# Designing a nanobody against a Helicobacter DeoR C-terminal sensor domain-containing protein

Target sequence: MIILNHSLLETLEIKLINTKEELENTLPSDFLVIGSLELAKFAKLQGIDYAFLGDGVTKALMASSLGAKYLLCKKLVFAKQMQKIAENYLLDMKIISIIHDEKEIEEIATDGIDGVIFWNN

Starting nanobody, numbered sequentially along the chain: QVQLQESGGGLVQPGGSLRLSCAASGSIVRLYTMGWYRQDPGKGRELVALISIDGSTTYAGSVKGRFTISRDNAKNTVYLEMSSLKPEDTAVYYCNAEREQPGFGTREFWGQGTQVTVSS

All structures, and all verdicts on whether a change strengthens, weakens or preserves binding, are computed rather than measured.

## Trial 1: valine in place of Ile28, lysine in place of Arg30, glycine in place of Glu98

Binder Ile28 rests on target Gln46 and binder Arg30 on target Glu24, while binder Glu98 has no steady partner. What do smaller side chains do here?

Prediction: The variant is superior by the score and becomes the working design. Binder Val28 only grazes target Gln46, Lys30 keeps the arginine's contact, and Gly98 stays unengaged. These contacts do not explain the gain.

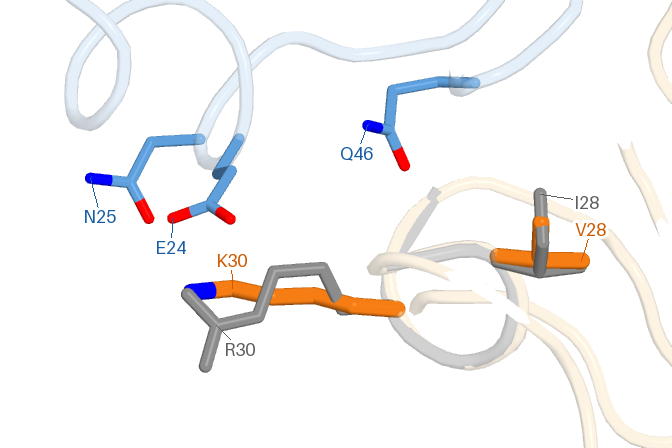
Lysine in place of Arg30 and valine in place of Ile28 near target Glu24 and Gln46, with old side chains gray, new ones orange and target residues blue. Only one of the repeated predictions is pictured each time, with dashes for its possible hydrogen bonds; a bond that most other predictions lack is treated as absent in the text.

## Trial 2: tryptophan in place of Tyr32 and Gln101, leucine in place of Phe104

Binder Tyr32 hydrogen-bonds to the target backbone at Gln46 and Gly47, as binder Gln101 does at Asp49. Binder Phe104 lies against target Phe31, Asp49, Tyr50, Ala51, Lys69 and Tyr70. Can the aromatic rings be redistributed?

Prediction: Predicted affinity decreases sharply, and no reliable binding arrangement emerges. Lost backbone bonds or leucine's smaller surface could be responsible.

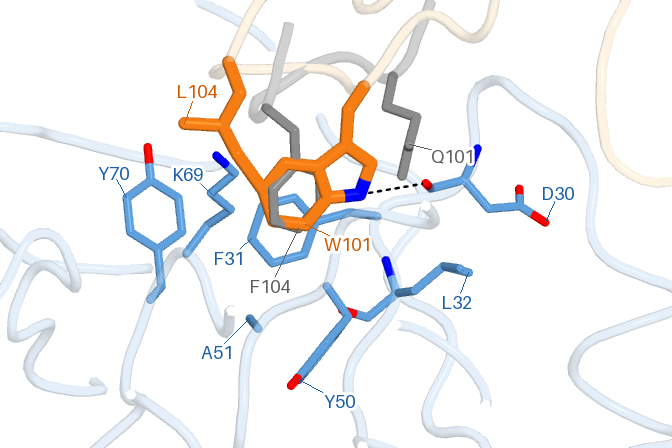
Tryptophan in place of Gln101 and leucine in place of Phe104, near target Phe31 and Tyr70.

## Trial 3: methionine in place of Arg99, histidine in place of Phe104, leucine in place of Phe109

Binder Arg99 lies on target Pro28 and Ile48, binder Phe104 covers the patch around target Tyr70, and binder Phe109 brushes target Gly47. How do their replacements fare?

Prediction: This is a much poorer predicted binder, with no dependable placement. Histidine may be too polar for that patch, though its effect is not isolated.

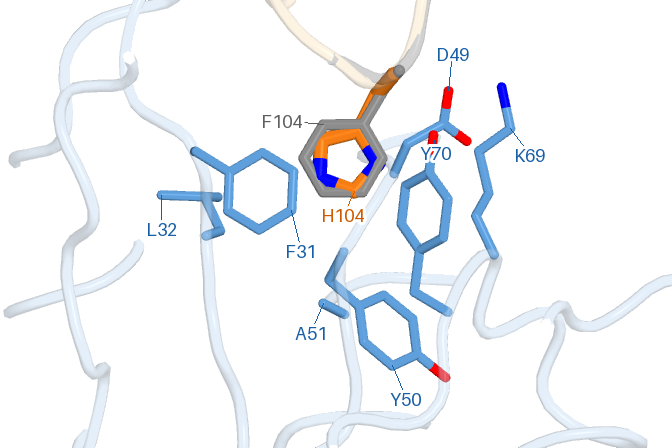
Histidine in place of Phe104, near target Phe31, Tyr50 and Tyr70.

## Trial 4: serine in place of Leu31, glutamate in place of Arg99, lysine in place of Arg107

Binder Leu31 touches target Leu23, Glu24, Gln46 and Ile48. The binder's Arg99 also meets target Ile48, and its Arg107 forms a salt bridge with target Asp49. What follows from altering polarity and charge?

Prediction: The changes are computed to be strongly unfavorable, leaving the complex uncertain. Serine offers little nonpolar surface, and glutamate may be repelled by target Asp49.

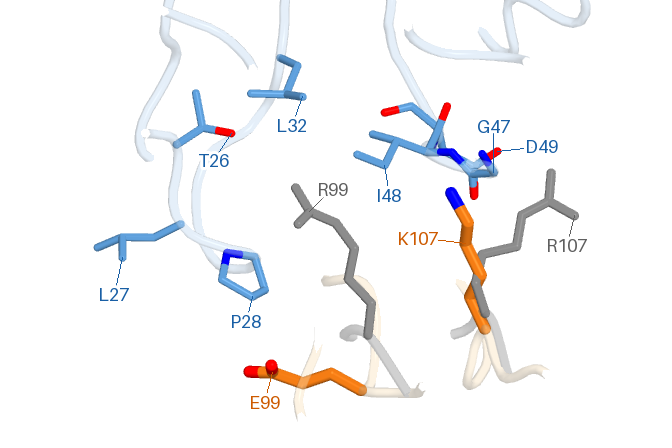
Lysine in place of Arg107 and glutamate in place of Arg99, overlaid on the earlier pose near target Pro28 and Asp49.

## Trial 5: phenylalanine in place of Val28 and Tyr32, glycine in place of Phe104

Binder Val28 grazes target Gln46, whose backbone bonds to binder Tyr32. Can phenylalanines in this loop, CDR1, substitute for the CDR3 ring against target Tyr70?

Prediction: The variant is far inferior by the score and has no convincing fit. Deleting the broadly packed ring is a plausible cause, as is losing tyrosine's hydroxyl.

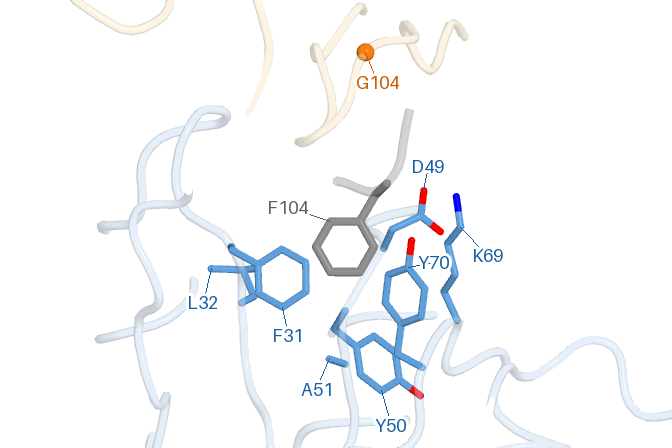
Glycine in place of Phe104, overlaid on the earlier pose near target Phe31 and Tyr70.

## Trial 6: phenylalanine in place of Lys30, lysine in place of Tyr32, serine in place of Pro102

Binder Lys30, Tyr32 and Pro102 meet target Glu24, the Gln46–Gly47 backbone and Ser29, respectively. What if the positive charge moves and the proline goes?

Prediction: A large decrease in predicted affinity follows, with no trustworthy structure. Serine may loosen a loop that proline stiffens, and lysine may miss tyrosine's backbone bonds.

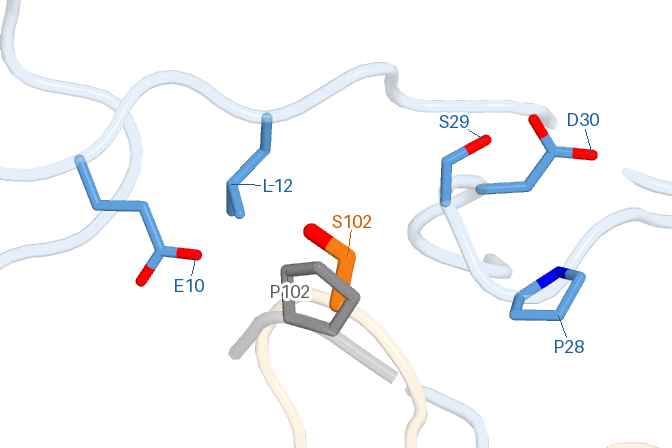
Serine in place of Pro102, near target Pro28 and Ser29.

## Trial 7: phenylalanine in place of Ser27, aspartate in place of Gly103, serine in place of Phe109

Binder Ser27 hydrogen-bonds to target Glu24 and Gln46, the backbone of binder Gly103 bonds to target Tyr70, and binder Phe109 skims target Gly47. Is there room to enlarge the small residues?

Prediction: The set is computed to be highly unfavorable, and its position is unresolved. Phenylalanine might crowd the target helix carrying Gln46, while aspartate brings charge toward nonpolar surface.

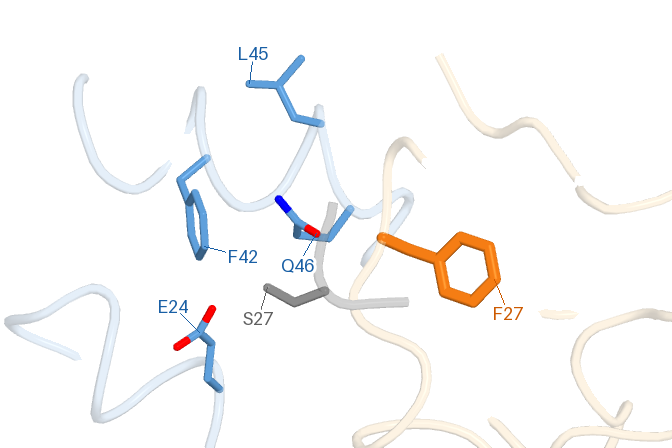
Phenylalanine in place of Ser27, overlaid on the earlier pose near target Glu24, Phe42 and Gln46.

## Trial 8: serine in place of Lys30, phenylalanine in place of Leu31, leucine in place of Gly103

Binder Lys30 leans on target Glu24, binder Leu31 sits by target Leu23 and Ile48, and binder Gly103 offers target Tyr70 only its backbone. What does added hydrophobic bulk do?

Prediction: This is a better predicted binder and becomes the working design. Binder Phe31 keeps leucine's partners and adds target Phe42, while binder Leu103 reaches target Leu12 and Phe31. On the binder, Ser30 disengages, Ser27, Leu103 and Phe104 lose hydrogen bonds, and Arg107 nears the like-charged target Lys69. Extra nonpolar burial probably outweighs these costs.

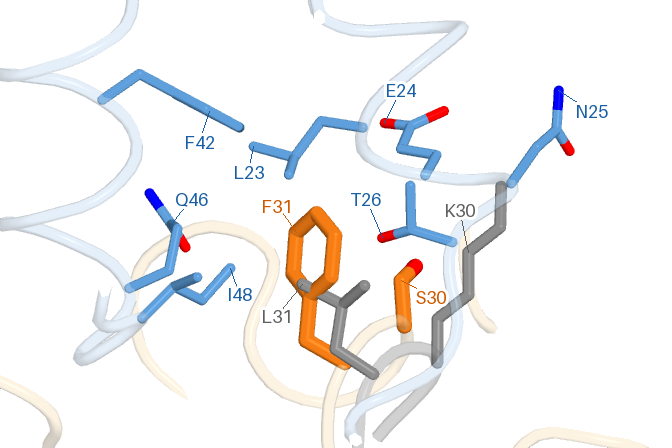
Phenylalanine in place of Leu31 and serine in place of Lys30, near target Leu23, Glu24 and Phe42.

## Trial 9: leucine in place of Gly26, asparagine in place of Ser27, tyrosine in place of Pro102

Binder Gly26 grazes target Gln46, which bonds to the backbone of binder Ser27, and binder Pro102 rests on target Ser29. How do longer side chains fare?

Prediction: Predicted affinity decreases greatly. Yet binder Asn27 hydrogen-bonds to target Glu24, and binder Tyr102 bonds to target Glu10 and Pro28 while touching target Leu12. The added contacts do not explain the loss; replacing glycine or proline may disturb loop shape.

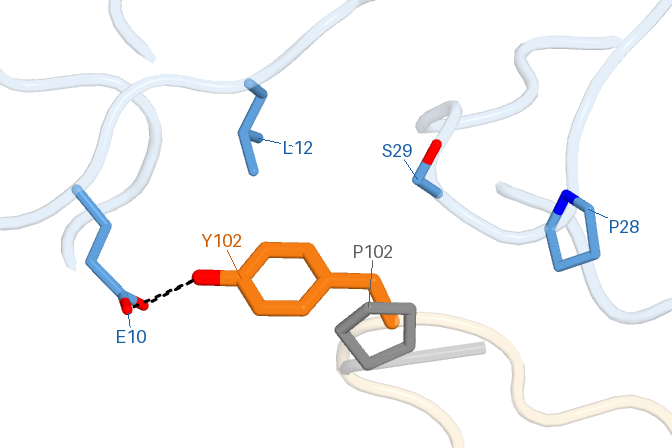
Tyrosine in place of Pro102, near target Glu10, Leu12 and Ser29.

## Trial 10: lysine in place of Ser30, histidine in place of Tyr32, asparagine in place of Glu100

Binder Ser30 lacks a steady partner, binder Tyr32 bonds to the target's Gln46–Gly47 backbone, and binder Glu100 skims target Pro28. What comes of a more positive binder?

Prediction: Predicted affinity increases, and the working design takes on these changes. Binder Lys30 forms a salt bridge with target Glu24. Binder His32 keeps the bond to target Gln46 and lies against Gly47, while binder Asn100 stays peripheral. Binder Leu103 also gains a backbone bond to target Tyr70. Charge pairing likely helps, though no change is tested alone.

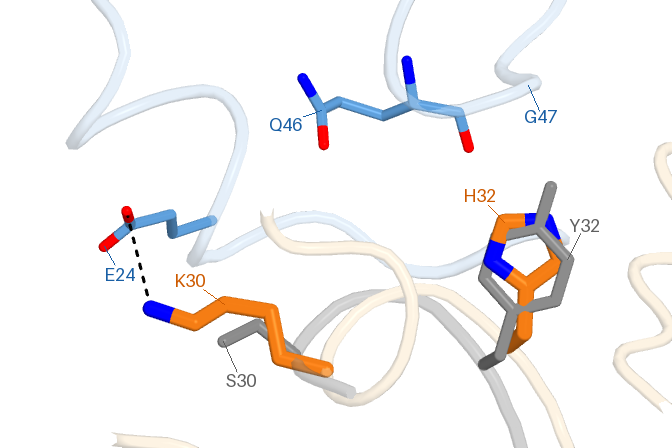
Histidine in place of Tyr32 and lysine in place of Ser30, near target Glu24, Gln46 and Gly47.

## Trial 11: serine in place of Gly26, leucine in place of His32, tryptophan in place of Pro102

Target Gln46 is brushed by binder Gly26 and bonded by binder His32, while target Ser29 supports binder Pro102. Do these sites accept the replacements?

Prediction: By the score the variant is far inferior, and it cannot be placed reliably. Leucine's side chain cannot hydrogen-bond, and tryptophan may distort CDR3.

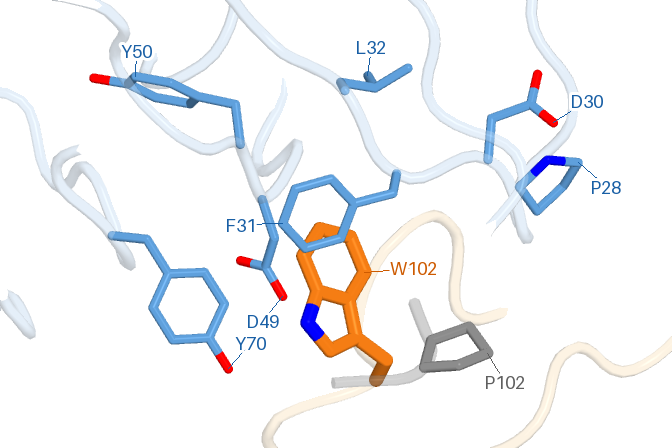
Tryptophan in place of Pro102, near target Pro28, Asp30 and Phe31.

## Trial 12: isoleucine in place of Val28, leucine in place of Phe31, arginine in place of Pro102

Binder Val28 now rests on target Gln46, binder Phe31 reaches target Leu23 and Phe42, and binder Pro102 meets target Ser29. What happens when starting residues return alongside an arginine?

Prediction: The result is a much poorer predicted binder. Binder Arg102 gains a salt bridge with target Glu10, but binder Leu31 misses target Leu23 and Phe42, and binder Leu103 loses its contact with target Leu4 and bond to Tyr70. The new charge pair apparently cannot repay these losses.

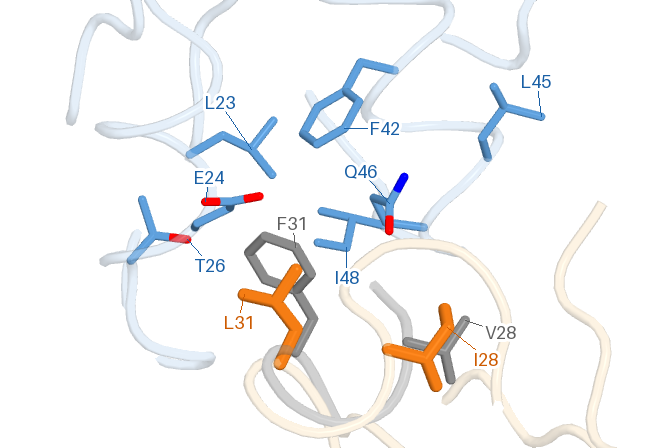
Leucine in place of binder Phe31 and isoleucine in place of Val28, near target Leu23, Phe42 and Gln46.

## Trial 13: leucine in place of Phe31, glycine in place of Leu103, lysine in place of Arg107

Binder Phe31 touches target Leu23 and Phe42, binder Leu103 covers target Leu4, Leu12 and Phe31, and binder Arg107 pairs with target Asp49. What does trimming them do?

Prediction: Trimming is computed to be unfavorable. Binder Lys107 keeps the salt bridge and hydrogen bonds return elsewhere, but those hydrophobic contacts vanish. This again suggests that packing here is worth more than the recovered bonds.

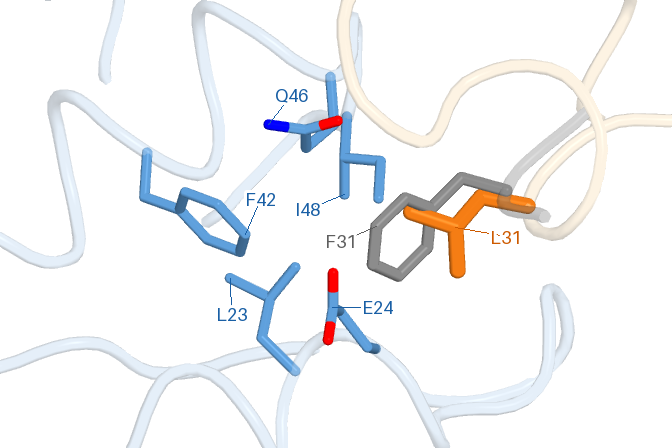
Leucine in place of binder Phe31, near target Leu23, Phe42 and Ile48.

## Trial 14: leucine in place of Arg99, phenylalanine in place of Gln101, tryptophan in place of Phe104

Binder Arg99 and Gln101 lie against target Pro28, the glutamine also bonding to target Asp49, while binder Phe104 covers the patch around target Tyr70. Does a more hydrophobic CDR3 suit this surface?

Prediction: Predicted affinity decreases steeply. Binder Trp104 keeps the same partners, but Phe101 loses the bond, Leu99 makes only glancing contact, and CDR1 contacts shift. The long polar side chains may have helped position the binder.

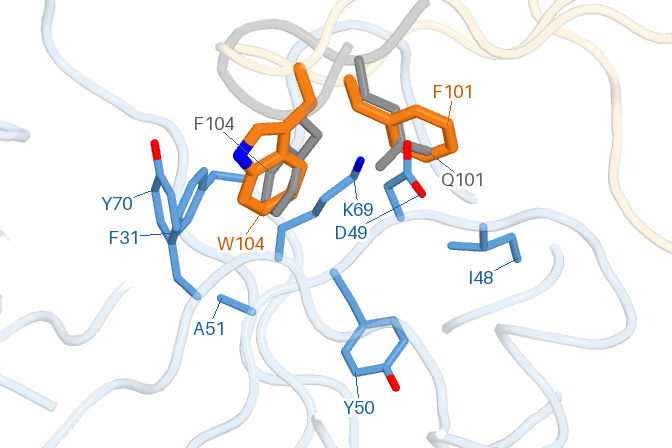
Tryptophan in place of Phe104 and phenylalanine in place of Gln101, near target Asp49 and Tyr70.

## Trial 15: arginine in place of Ser27, isoleucine in place of Asn100 and Gln101

Binder Ser27 bonds through its backbone to target Gln46, binder Asn100 skims target Pro28, and binder Gln101 bonds to target Asp49's backbone. Can arginine and branched side chains serve instead?

Prediction: The variant is markedly inferior by the score, without a credible complex. Isoleucine cannot reproduce glutamine's side-chain bonding, and arginine may crowd CDR1.

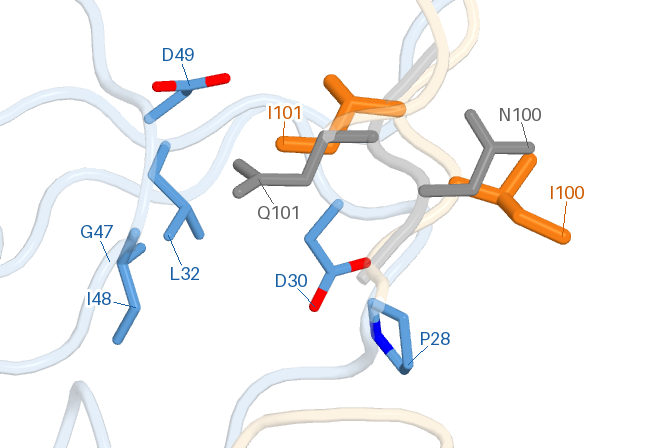
Isoleucine in place of Gln101 and Asn100, near target Pro28 and Asp49.

## Trial 16: glycine in place of Phe31, aspartate in place of Asn100, tyrosine in place of Arg107

Binder Phe31 nestles among target Leu23, Phe42 and Ile48, binder Asn100 grazes target Pro28, and binder Arg107 pairs with target Asp49 near Lys69. What is the net effect of replacing them?

Prediction: It is computed to be very unfavorable, with no settled arrangement. Any relief of repulsion from target Lys69 is probably outweighed by losing the ring and salt bridge.

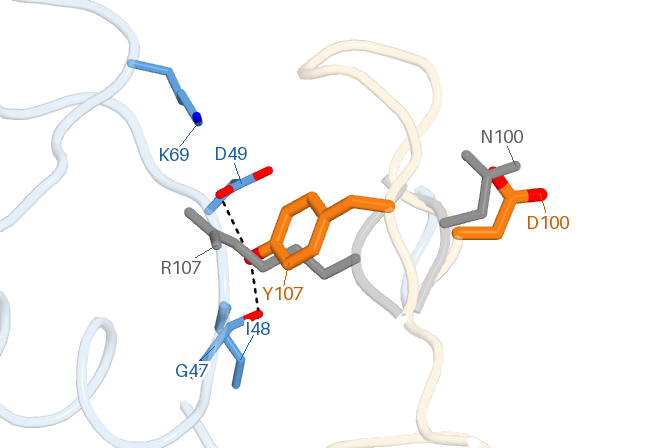
Tyrosine in place of Arg107 and aspartate in place of Asn100, near target Asp49 and Lys69.

## Trial 17: isoleucine in place of Phe31 and Thr57, tyrosine in place of Leu103

Binder Phe31 and Leu103 cover nonpolar patches around target Phe42 and Leu12, respectively, while binder Thr57 has no lasting contact. Do other shapes fit?

Prediction: This predicted binder is far poorer, and its orientation is unclear. Isoleucine may lack phenylalanine's reach, and tyrosine may be too large for leucine's site.

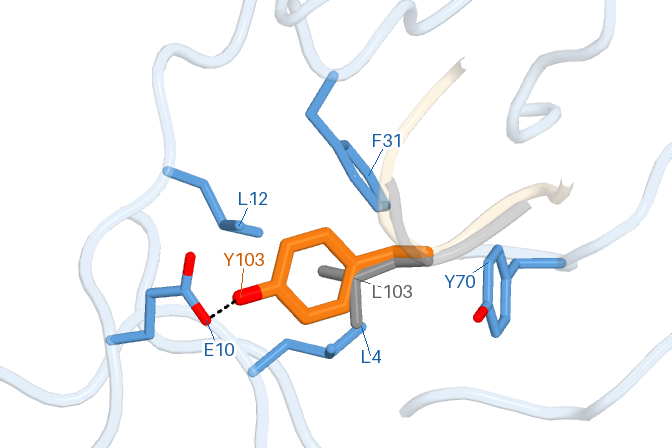
Tyrosine in place of Leu103, near target Leu4, Leu12 and Phe31.

## Trial 18: arginine in place of Lys30, tyrosine in place of Arg99, valine in place of Gln101

Binder Lys30 pairs with target Glu24, binder Arg99 lies across target Pro28 and Ile48, and binder Gln101 bonds to target Asp49. Can the substitutes fill these roles?

Prediction: Predicted affinity decreases substantially, and no well-defined complex appears. Arginine preserves lysine's charge, so the CDR3 changes seem likelier causes, including valine's inability to bond as glutamine does.

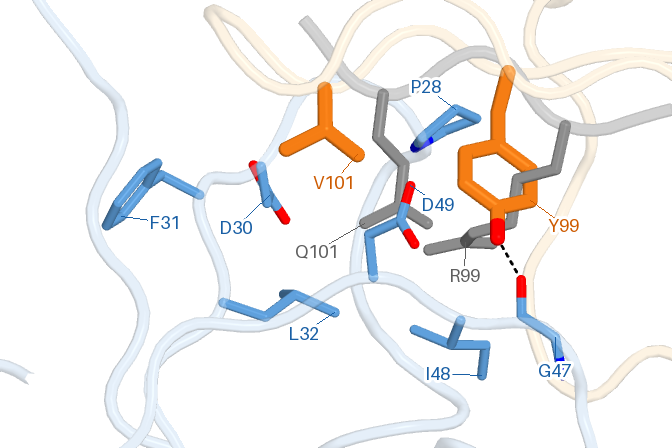
Tyrosine in place of Arg99 and valine in place of Gln101, near target Pro28, Ile48 and Asp49.

## What this target wants from a binder

The best design comes from trial 10, builds on trials 1 and 8, and is far superior to the start by the score.

Final sequence: QVQLQESGGGLVQPGGSLRLSCAASGSVVKFHTMGWYRQDPGKGRELVALISIDGSTTYAGSVKGRFTISRDNAKNTVYLEMSSLKPEDTAVYYCNAGRNQPLFGTREFWGQGTQVTVSS

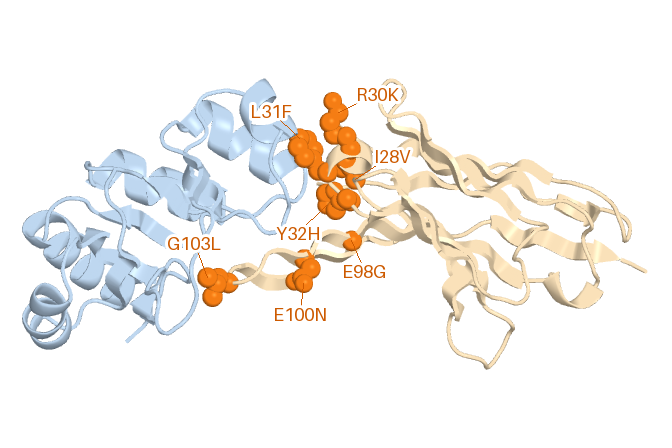
The final complex, with the target pale blue, the binder pale orange and side chains that differ from the start as orange spheres.

The predictions favor well-fitted hydrophobic side chains on the binder: phenylalanine at 31 against target Leu23, Phe42 and Ile48; leucine at 103 against target Leu4, Leu12 and Phe31; and phenylalanine at 104 against target Phe31, Tyr50 and Tyr70.

Around these, they favor positive residues at binder positions 30 and 107, pairing with target Glu24 and Asp49, and hydrogen-bonding side chains at 32 and 101 for the target backbone. They also favor keeping the binder's small Ser27, long Arg99 and rigid Pro102.

They disfavor shrinking the hydrophobic anchors, making the backbone-bonding residues nonpolar, or replacing the proline, even when new contacts appear. Because changes always come in groups, each positional preference remains an inference.